Engineer: The target is a DUF2750 domain-containing protein from Acinetobacter: MKLTISDEDGFIAIVNNERYQTFVDEDWQFEQLIEHFKKQIQQQHLILWQTNEWGGGVWNIEVIQDVNLLEGQHQFKQLIQVSNQKLYLSNYTDLTMAAQFVDERIPSKDNQQLFVELANGLYQVTVSNLFEKDDADSVEEFDEDAIHFQICIEPYSGDLSVEQTATIHWFEEEI

The starting minibinder is: RRRRERREERFERYAVEFPELYEELENASAREILRYLRDNDDLSREERNFIFALAQNKKRQGR

Backbone model:
Amino acid sequence: MKLTISDEDGFIAIVNNERYQTFVDEDWQFEQLIEHFKKQIQQQHLILWQTNEWGGGVWNIEVIQDVNLLEGQHQFKQLIQVSNQKLYLSNYTDLTMAAQFVDERIPSKDNQQLFVELANGLYQVTVSNLFEKDDADSVEEFDEDAIHFQICIEPYSGDLSVEQTATIHWFEEEI
Amino acid sequence: RRRRERREERFERYAVEFPELYEELENASAREILRYLRDNDDLSREERNFIFALAQNKKRQGR
């Protein structure tokens, strides 16, 4: 399955849109929004990673409902719950709007078709980066038609008591 | 070798492309700007991106 998503802020996500929670705080700061994302990750509602530091990408994603066969230095694995038979691809804007306003839901209008149908349950997702970071920064060298990320989704049958780290993957800066 | 547009350069381009939106929203709070984005469903993708960037710039400045 191949999906394409636009991202202006340098972040892509996999989200359980049914369980992704709103927080509304008129005085909130950027750091509080990041803490909110980390809470959703810890609760297995969200998987979130940085695509690049400068943002502004259109990303082609291959989604596989099977074991990960890729070996790579740029992979991570994370758990996520499925509770409404869907997982959505999302971006920083959609996550922020749904966090800010109680009547905003993921998906946004632009991303309504970016989902995978799955039976409800707990899944391990492997996210693999398939492009060179330096190429992504070059207008001439970046292949816009290639697959940039692979997402492998497989049922998780391991220890249910395993605590998940609240990590925004490949995100180096706290500023 | 040309590099991809940085976030600040893209914001400046949006401000040039959408001067009426910039004038209308540049002095609004981040929440008011995001409310505008929520309440207006006939905006282009680039208009939505610019409006969101306006709000994010304010939040990065501590507002």

Where do they meet?

Analyst: The binder's arginine-rich N-terminal loop and first helix face acidic target loops around E8 and D137. Its third and fourth helices lie against the target's Y92 to F101 stretch and reach W28. All structures are computed, and each change in binding comes from a prediction model's assessment of the interface, not a measurement.

Engineer: What does R2S do, in the binder's opening loop?

Analyst: It is predicted to weaken binding greatly. R2 packs on target V139 and forms backbone hydrogen bonds with V139 and E140. Serine loses these and only grazes target E53. The pose shifts, and binder R4 lets go of A136 and D137. Serine may be too short to hold the loop in place.

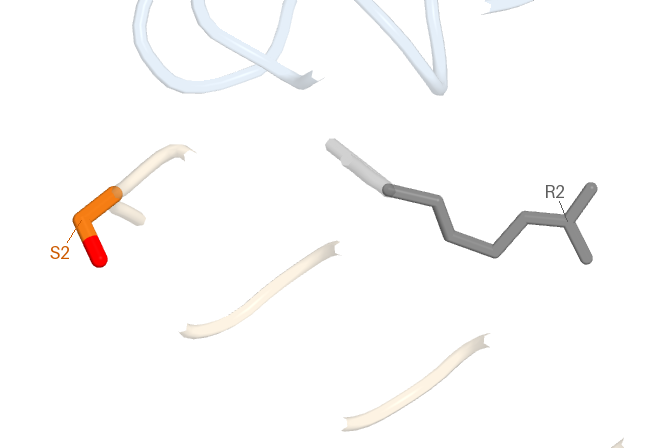
R2S, with the old binder overlaid on the new pose, the old side chain gray and the new orange; target residues, blue in other close-ups, are too distant to draw. Dashes in these pictures mark polar contacts in a single prediction; the text goes by what most predictions agree on, which may be fewer bonds.

Engineer: And E5K, in the same loop?

Analyst: Predicted affinity decreases sharply. E5 only brushes target W54, and lysine finds no lasting partner, while binder R2 loses V139 and E140. Another positive charge among arginines might unsettle the loop, but the direct contacts explain little.

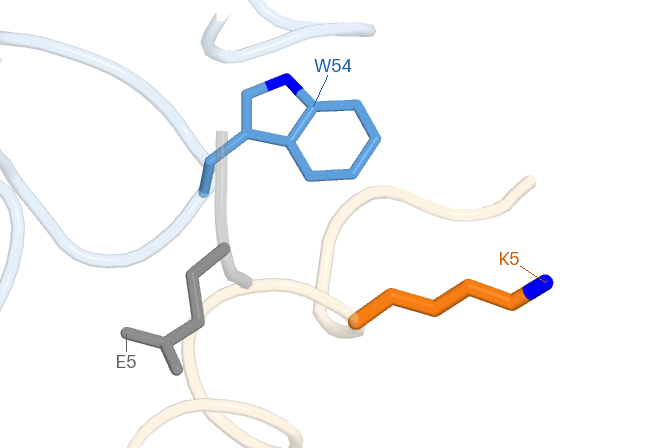
E5K near target W54, with the old binder overlaid on the new pose.

Engineer: What about R10L, in the first helix?

Analyst: It is computed to be highly unfavorable. R10 packs against target E8, forms a salt bridge with it and hydrogen-bonds to its backbone. Leucine can make neither polar interaction, a plausible cause, though the variant cannot be placed reliably enough to read its contacts.

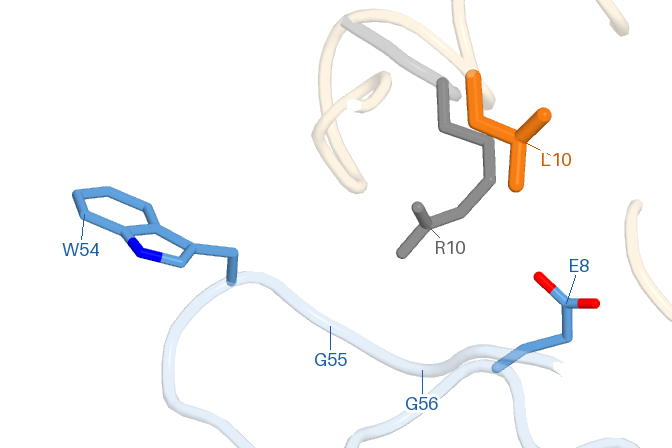
R10L with target E8, W54, G55 and G56.

Engineer: How does Q56M fare, in the fourth helix?

Analyst: It is predicted to strengthen binding, and becomes the best design so far. Q56 packs on and hydrogen-bonds to target Y92, whereas methionine settles against target W28 and F30. A flexible, nonpolar side chain probably suits those aromatic rings well enough to outweigh the lost hydrogen bond.

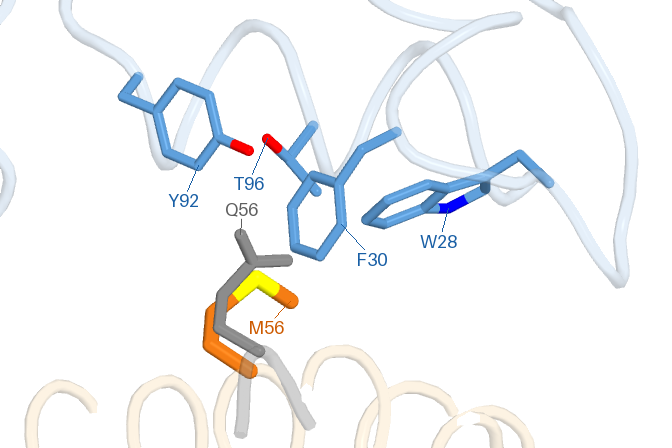
Q56M with target W28, F30, Y92 and T96.

Engineer: What happens with R31F, in the third helix?

Analyst: Predicted affinity increases, so the best design so far now carries Q56M+R31F. Arginine here rests against target E26 without a salt bridge. Phenylalanine keeps that contact and adds Q100 and F101, suggesting that this spot rewards a broad packing surface more than a charge.

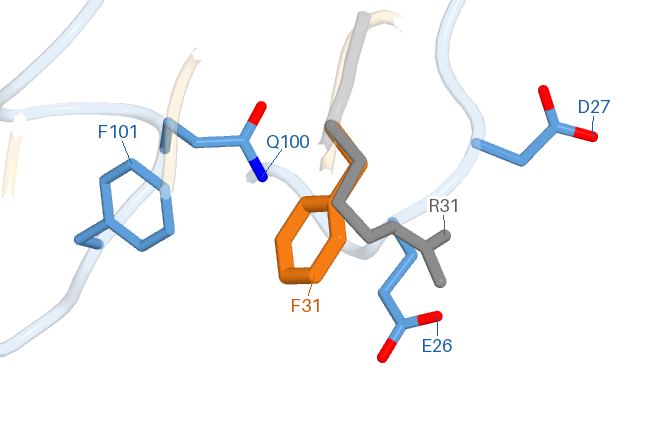
R31F with target E26, D27, Q100 and F101.

Engineer: On that design, what does F52M do in the fourth helix?

Analyst: It is inferior by the score. F52 lies across target Y92, T93 and T96. Methionine keeps the threonines but trades Y92 for M97. Although binder M56 picks up Y92, the flat ring seems to fit this helical surface better than a flexible chain.

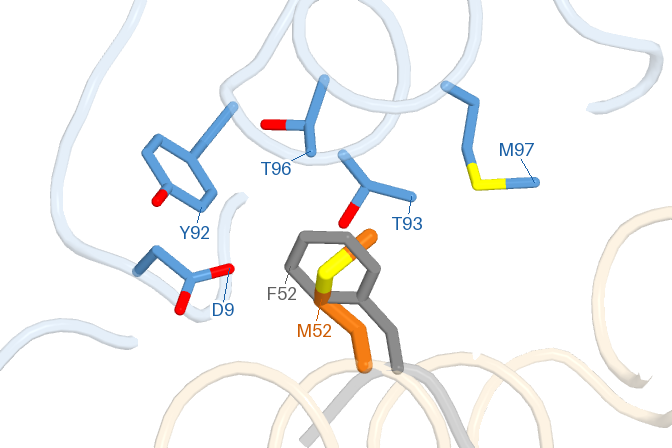
F52M with target D9, Y92, T93, T96 and M97.

Engineer: And R4A, back in the opening loop?

Analyst: It is predicted to be deleterious. R4 hydrogen-bonds to the backbone of target A136 and D137 and packs along D137, S138, V139 and F142. Alanine keeps no stable contact, and binder R2 loses its bonds to E140. The long arginine likely fastens the two loops together.

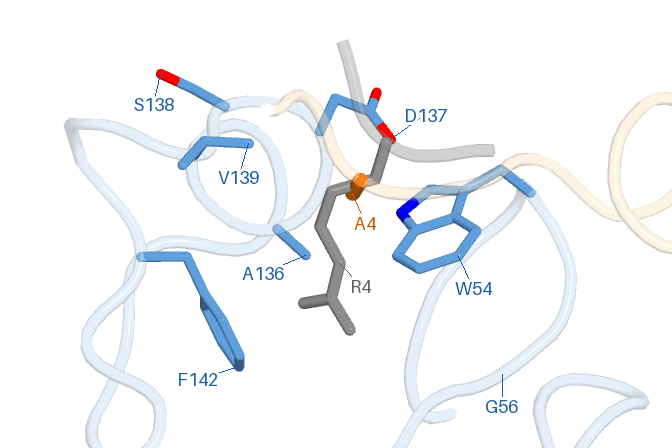
R4A with target W54, G56, A136, D137, S138, V139 and F142.

Engineer: What comes of L37V, in the third helix?

Analyst: Predicted affinity decreases. Both side chains touch target M97, so the contacts offer no clear explanation. Valine is shorter and less suited to helices, and either property could matter.

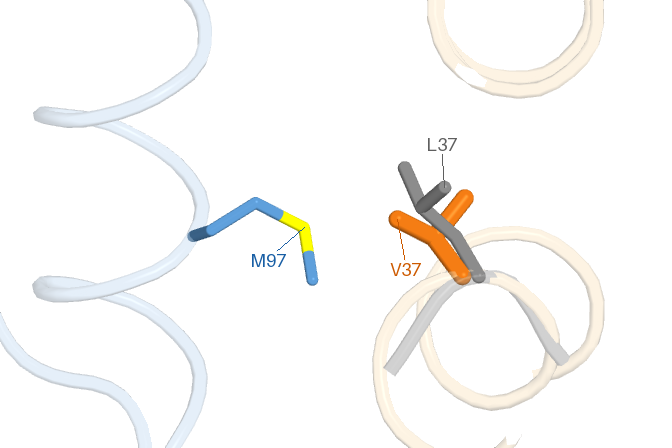
L37V with target M97.

Engineer: How about E5F, an aromatic residue in the opening loop?

Analyst: It is predicted to weaken binding substantially. Like glutamate, phenylalanine only skims target W54. The loop's contacts rearrange, with binder R1 moving from S138 to V139 and R2 losing E140. Since lysine also scores poorly, added positive charge cannot be the whole story; glutamate may help shape this loop.

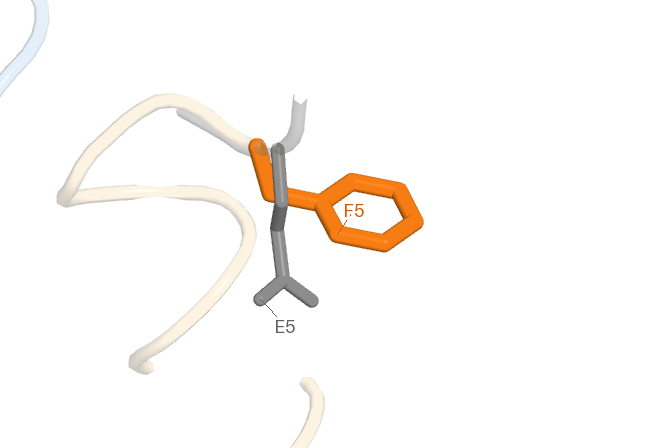
E5F, with no target residue near enough to draw.

Engineer: What does R38L do, in the third helix?

Analyst: The edit is computed to be unfavorable. R38 packs against target F101 and E104 and forms a salt bridge with D103. Leucine preserves the packing but cannot pair with the aspartate, which is the likely cost.

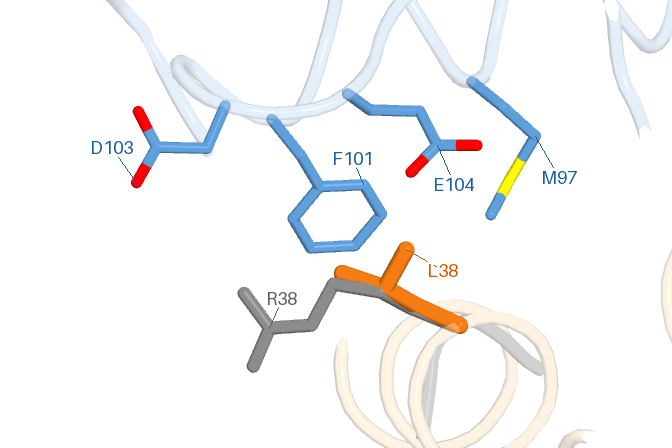
R38L with target M97, F101, D103 and E104.

Engineer: And N49F, in the fourth helix?

Analyst: It is inferior to the best design so far by the score. N49 hydrogen-bonds to target E8, while phenylalanine merely rests against it. Binder Y14 also loses its hold on E8. That carboxylate appears to need hydrogen-bond donors around it more than nonpolar bulk.

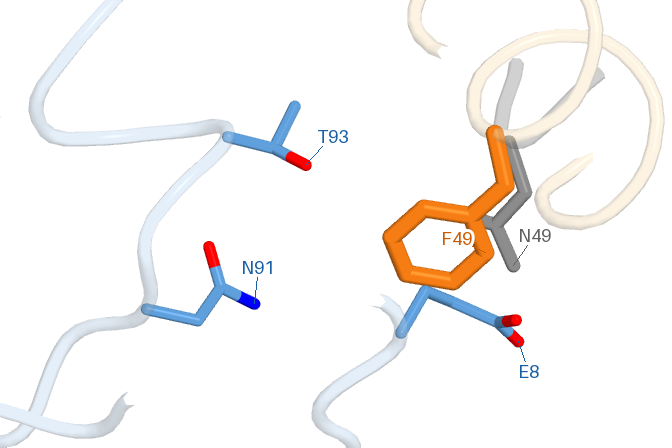
N49F with target E8, N91 and T93.

Engineer: What about its neighbor, with R48F?

Analyst: That is predicted to weaken binding. R48 forms a salt bridge with target D110, though it also sits near the positive K109. Phenylalanine gives up both and packs on T93. The salt bridge is apparently worth more than the new packing and the relief from repulsion.

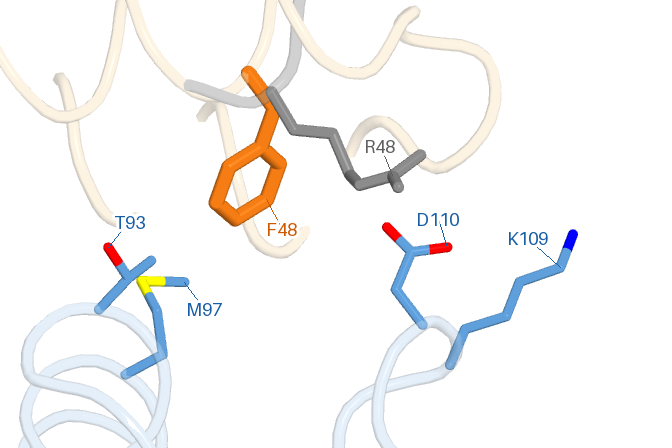
R48F with target T93, M97, K109 and D110.

Engineer: How does R38M compare with the best design so far?

Analyst: Predicted affinity falls. Methionine, like leucine, retains target F101 and E104 but loses the salt bridge to D103. The same result from a branched and an unbranched nonpolar side chain points to the missing charge.

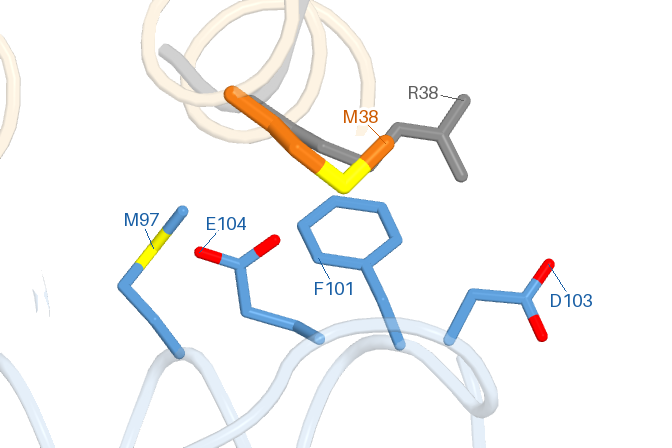
R38M with target M97, F101, D103 and E104.

Engineer: And R2Q, in the opening loop?

Analyst: It is predicted to be about neutral, and is not carried forward. Glutamine loses the salt bridge and backbone hydrogen bond to target E140, but keeps both the packing and the backbone bond with V139. Set beside serine, which was scored on the starting design, this suggests that reaching V139 matters more than charge.

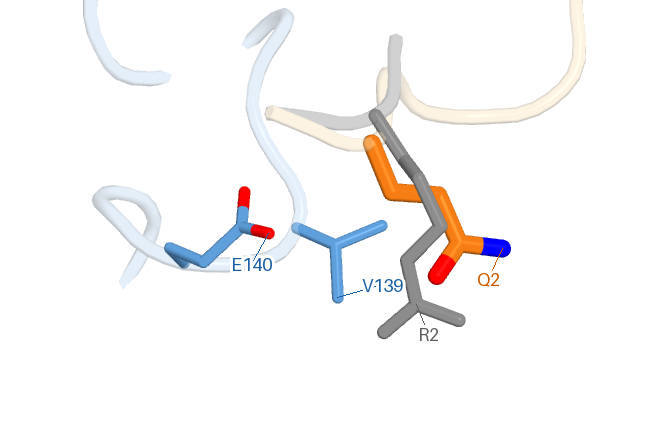
R2Q with target V139 and E140.

Engineer: What does R7M do, in the first helix?

Analyst: It is computed to be unfavorable. Methionine keeps arginine's backbone bond with target W54 and its packing on G55, but loses the hydrogen bond to the backbone of D9. Binder N49 also loses its hydrogen bond to E8, so R7 may help organize the polar contacts along this loop.

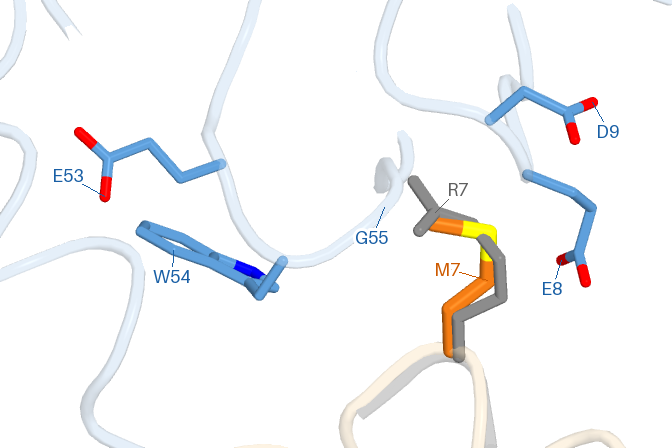
R7M with target E8, D9, E53, W54 and G55.

Engineer: And F52Y, in the fourth helix?

Analyst: It is predicted to be strongly deleterious. Tyrosine keeps the packing on target Y92, T93 and T96 and even adds a hydrogen bond to T96, so the contacts do not account for the drop. Perhaps the hydroxyl is costly to bury or crowds a close fit.

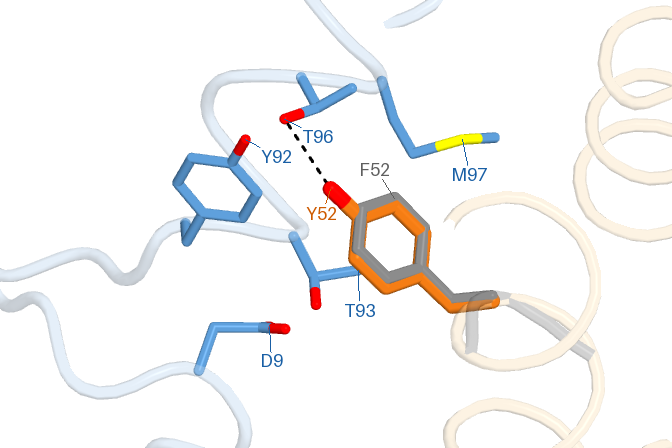
F52Y with target D9, Y92, T93, T96 and M97.

Engineer: Which design comes out best overall?

Analyst: Q56M+R31F, which has a confidently modelled interface and is predicted to bind more strongly than the start: RRRRERREERFERYAVEFPELYEELENASAFEILRYLRDNDDLSREERNFIFALAMNKKRQGR

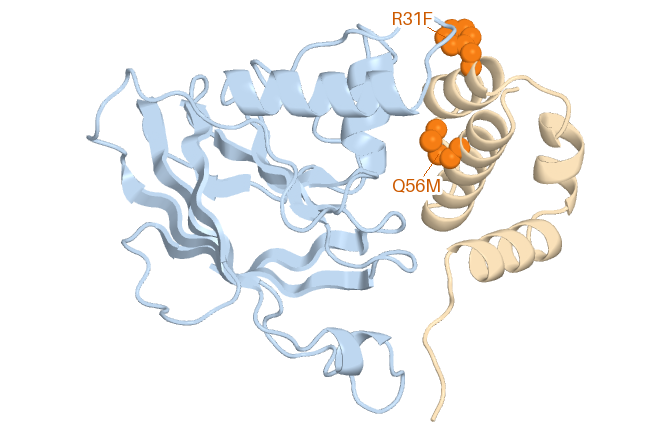
The whole final complex, with the target pale blue, the binder pale orange and the side chains changed from the start as orange spheres.

Engineer: So what does this target want from a binder?

Analyst: The predictions favor nonpolar packing against its aromatic and helical surfaces. On the binder, that means methionine at 56 for target W28 and F30, phenylalanine at 31 for Q100 and F101, phenylalanine at 52 for Y92, T93 and T96, and leucine over valine at 37 for M97.

Around the target's acidic loops, they favor charges and hydrogen-bond donors: binder R10 and N49 for target E8, R7 for the D9 backbone, R38 for D103, R48 for D110, and R4 along A136 to F142. Binder position 2 appears to need a side chain long enough to pack on V139, either arginine or glutamine.

The predictions argue against replacing those polar partners with nonpolar residues, shortening positions 2 or 4, or adding a hydroxyl at 52. They also favor keeping binder E5, even though it hardly meets the target.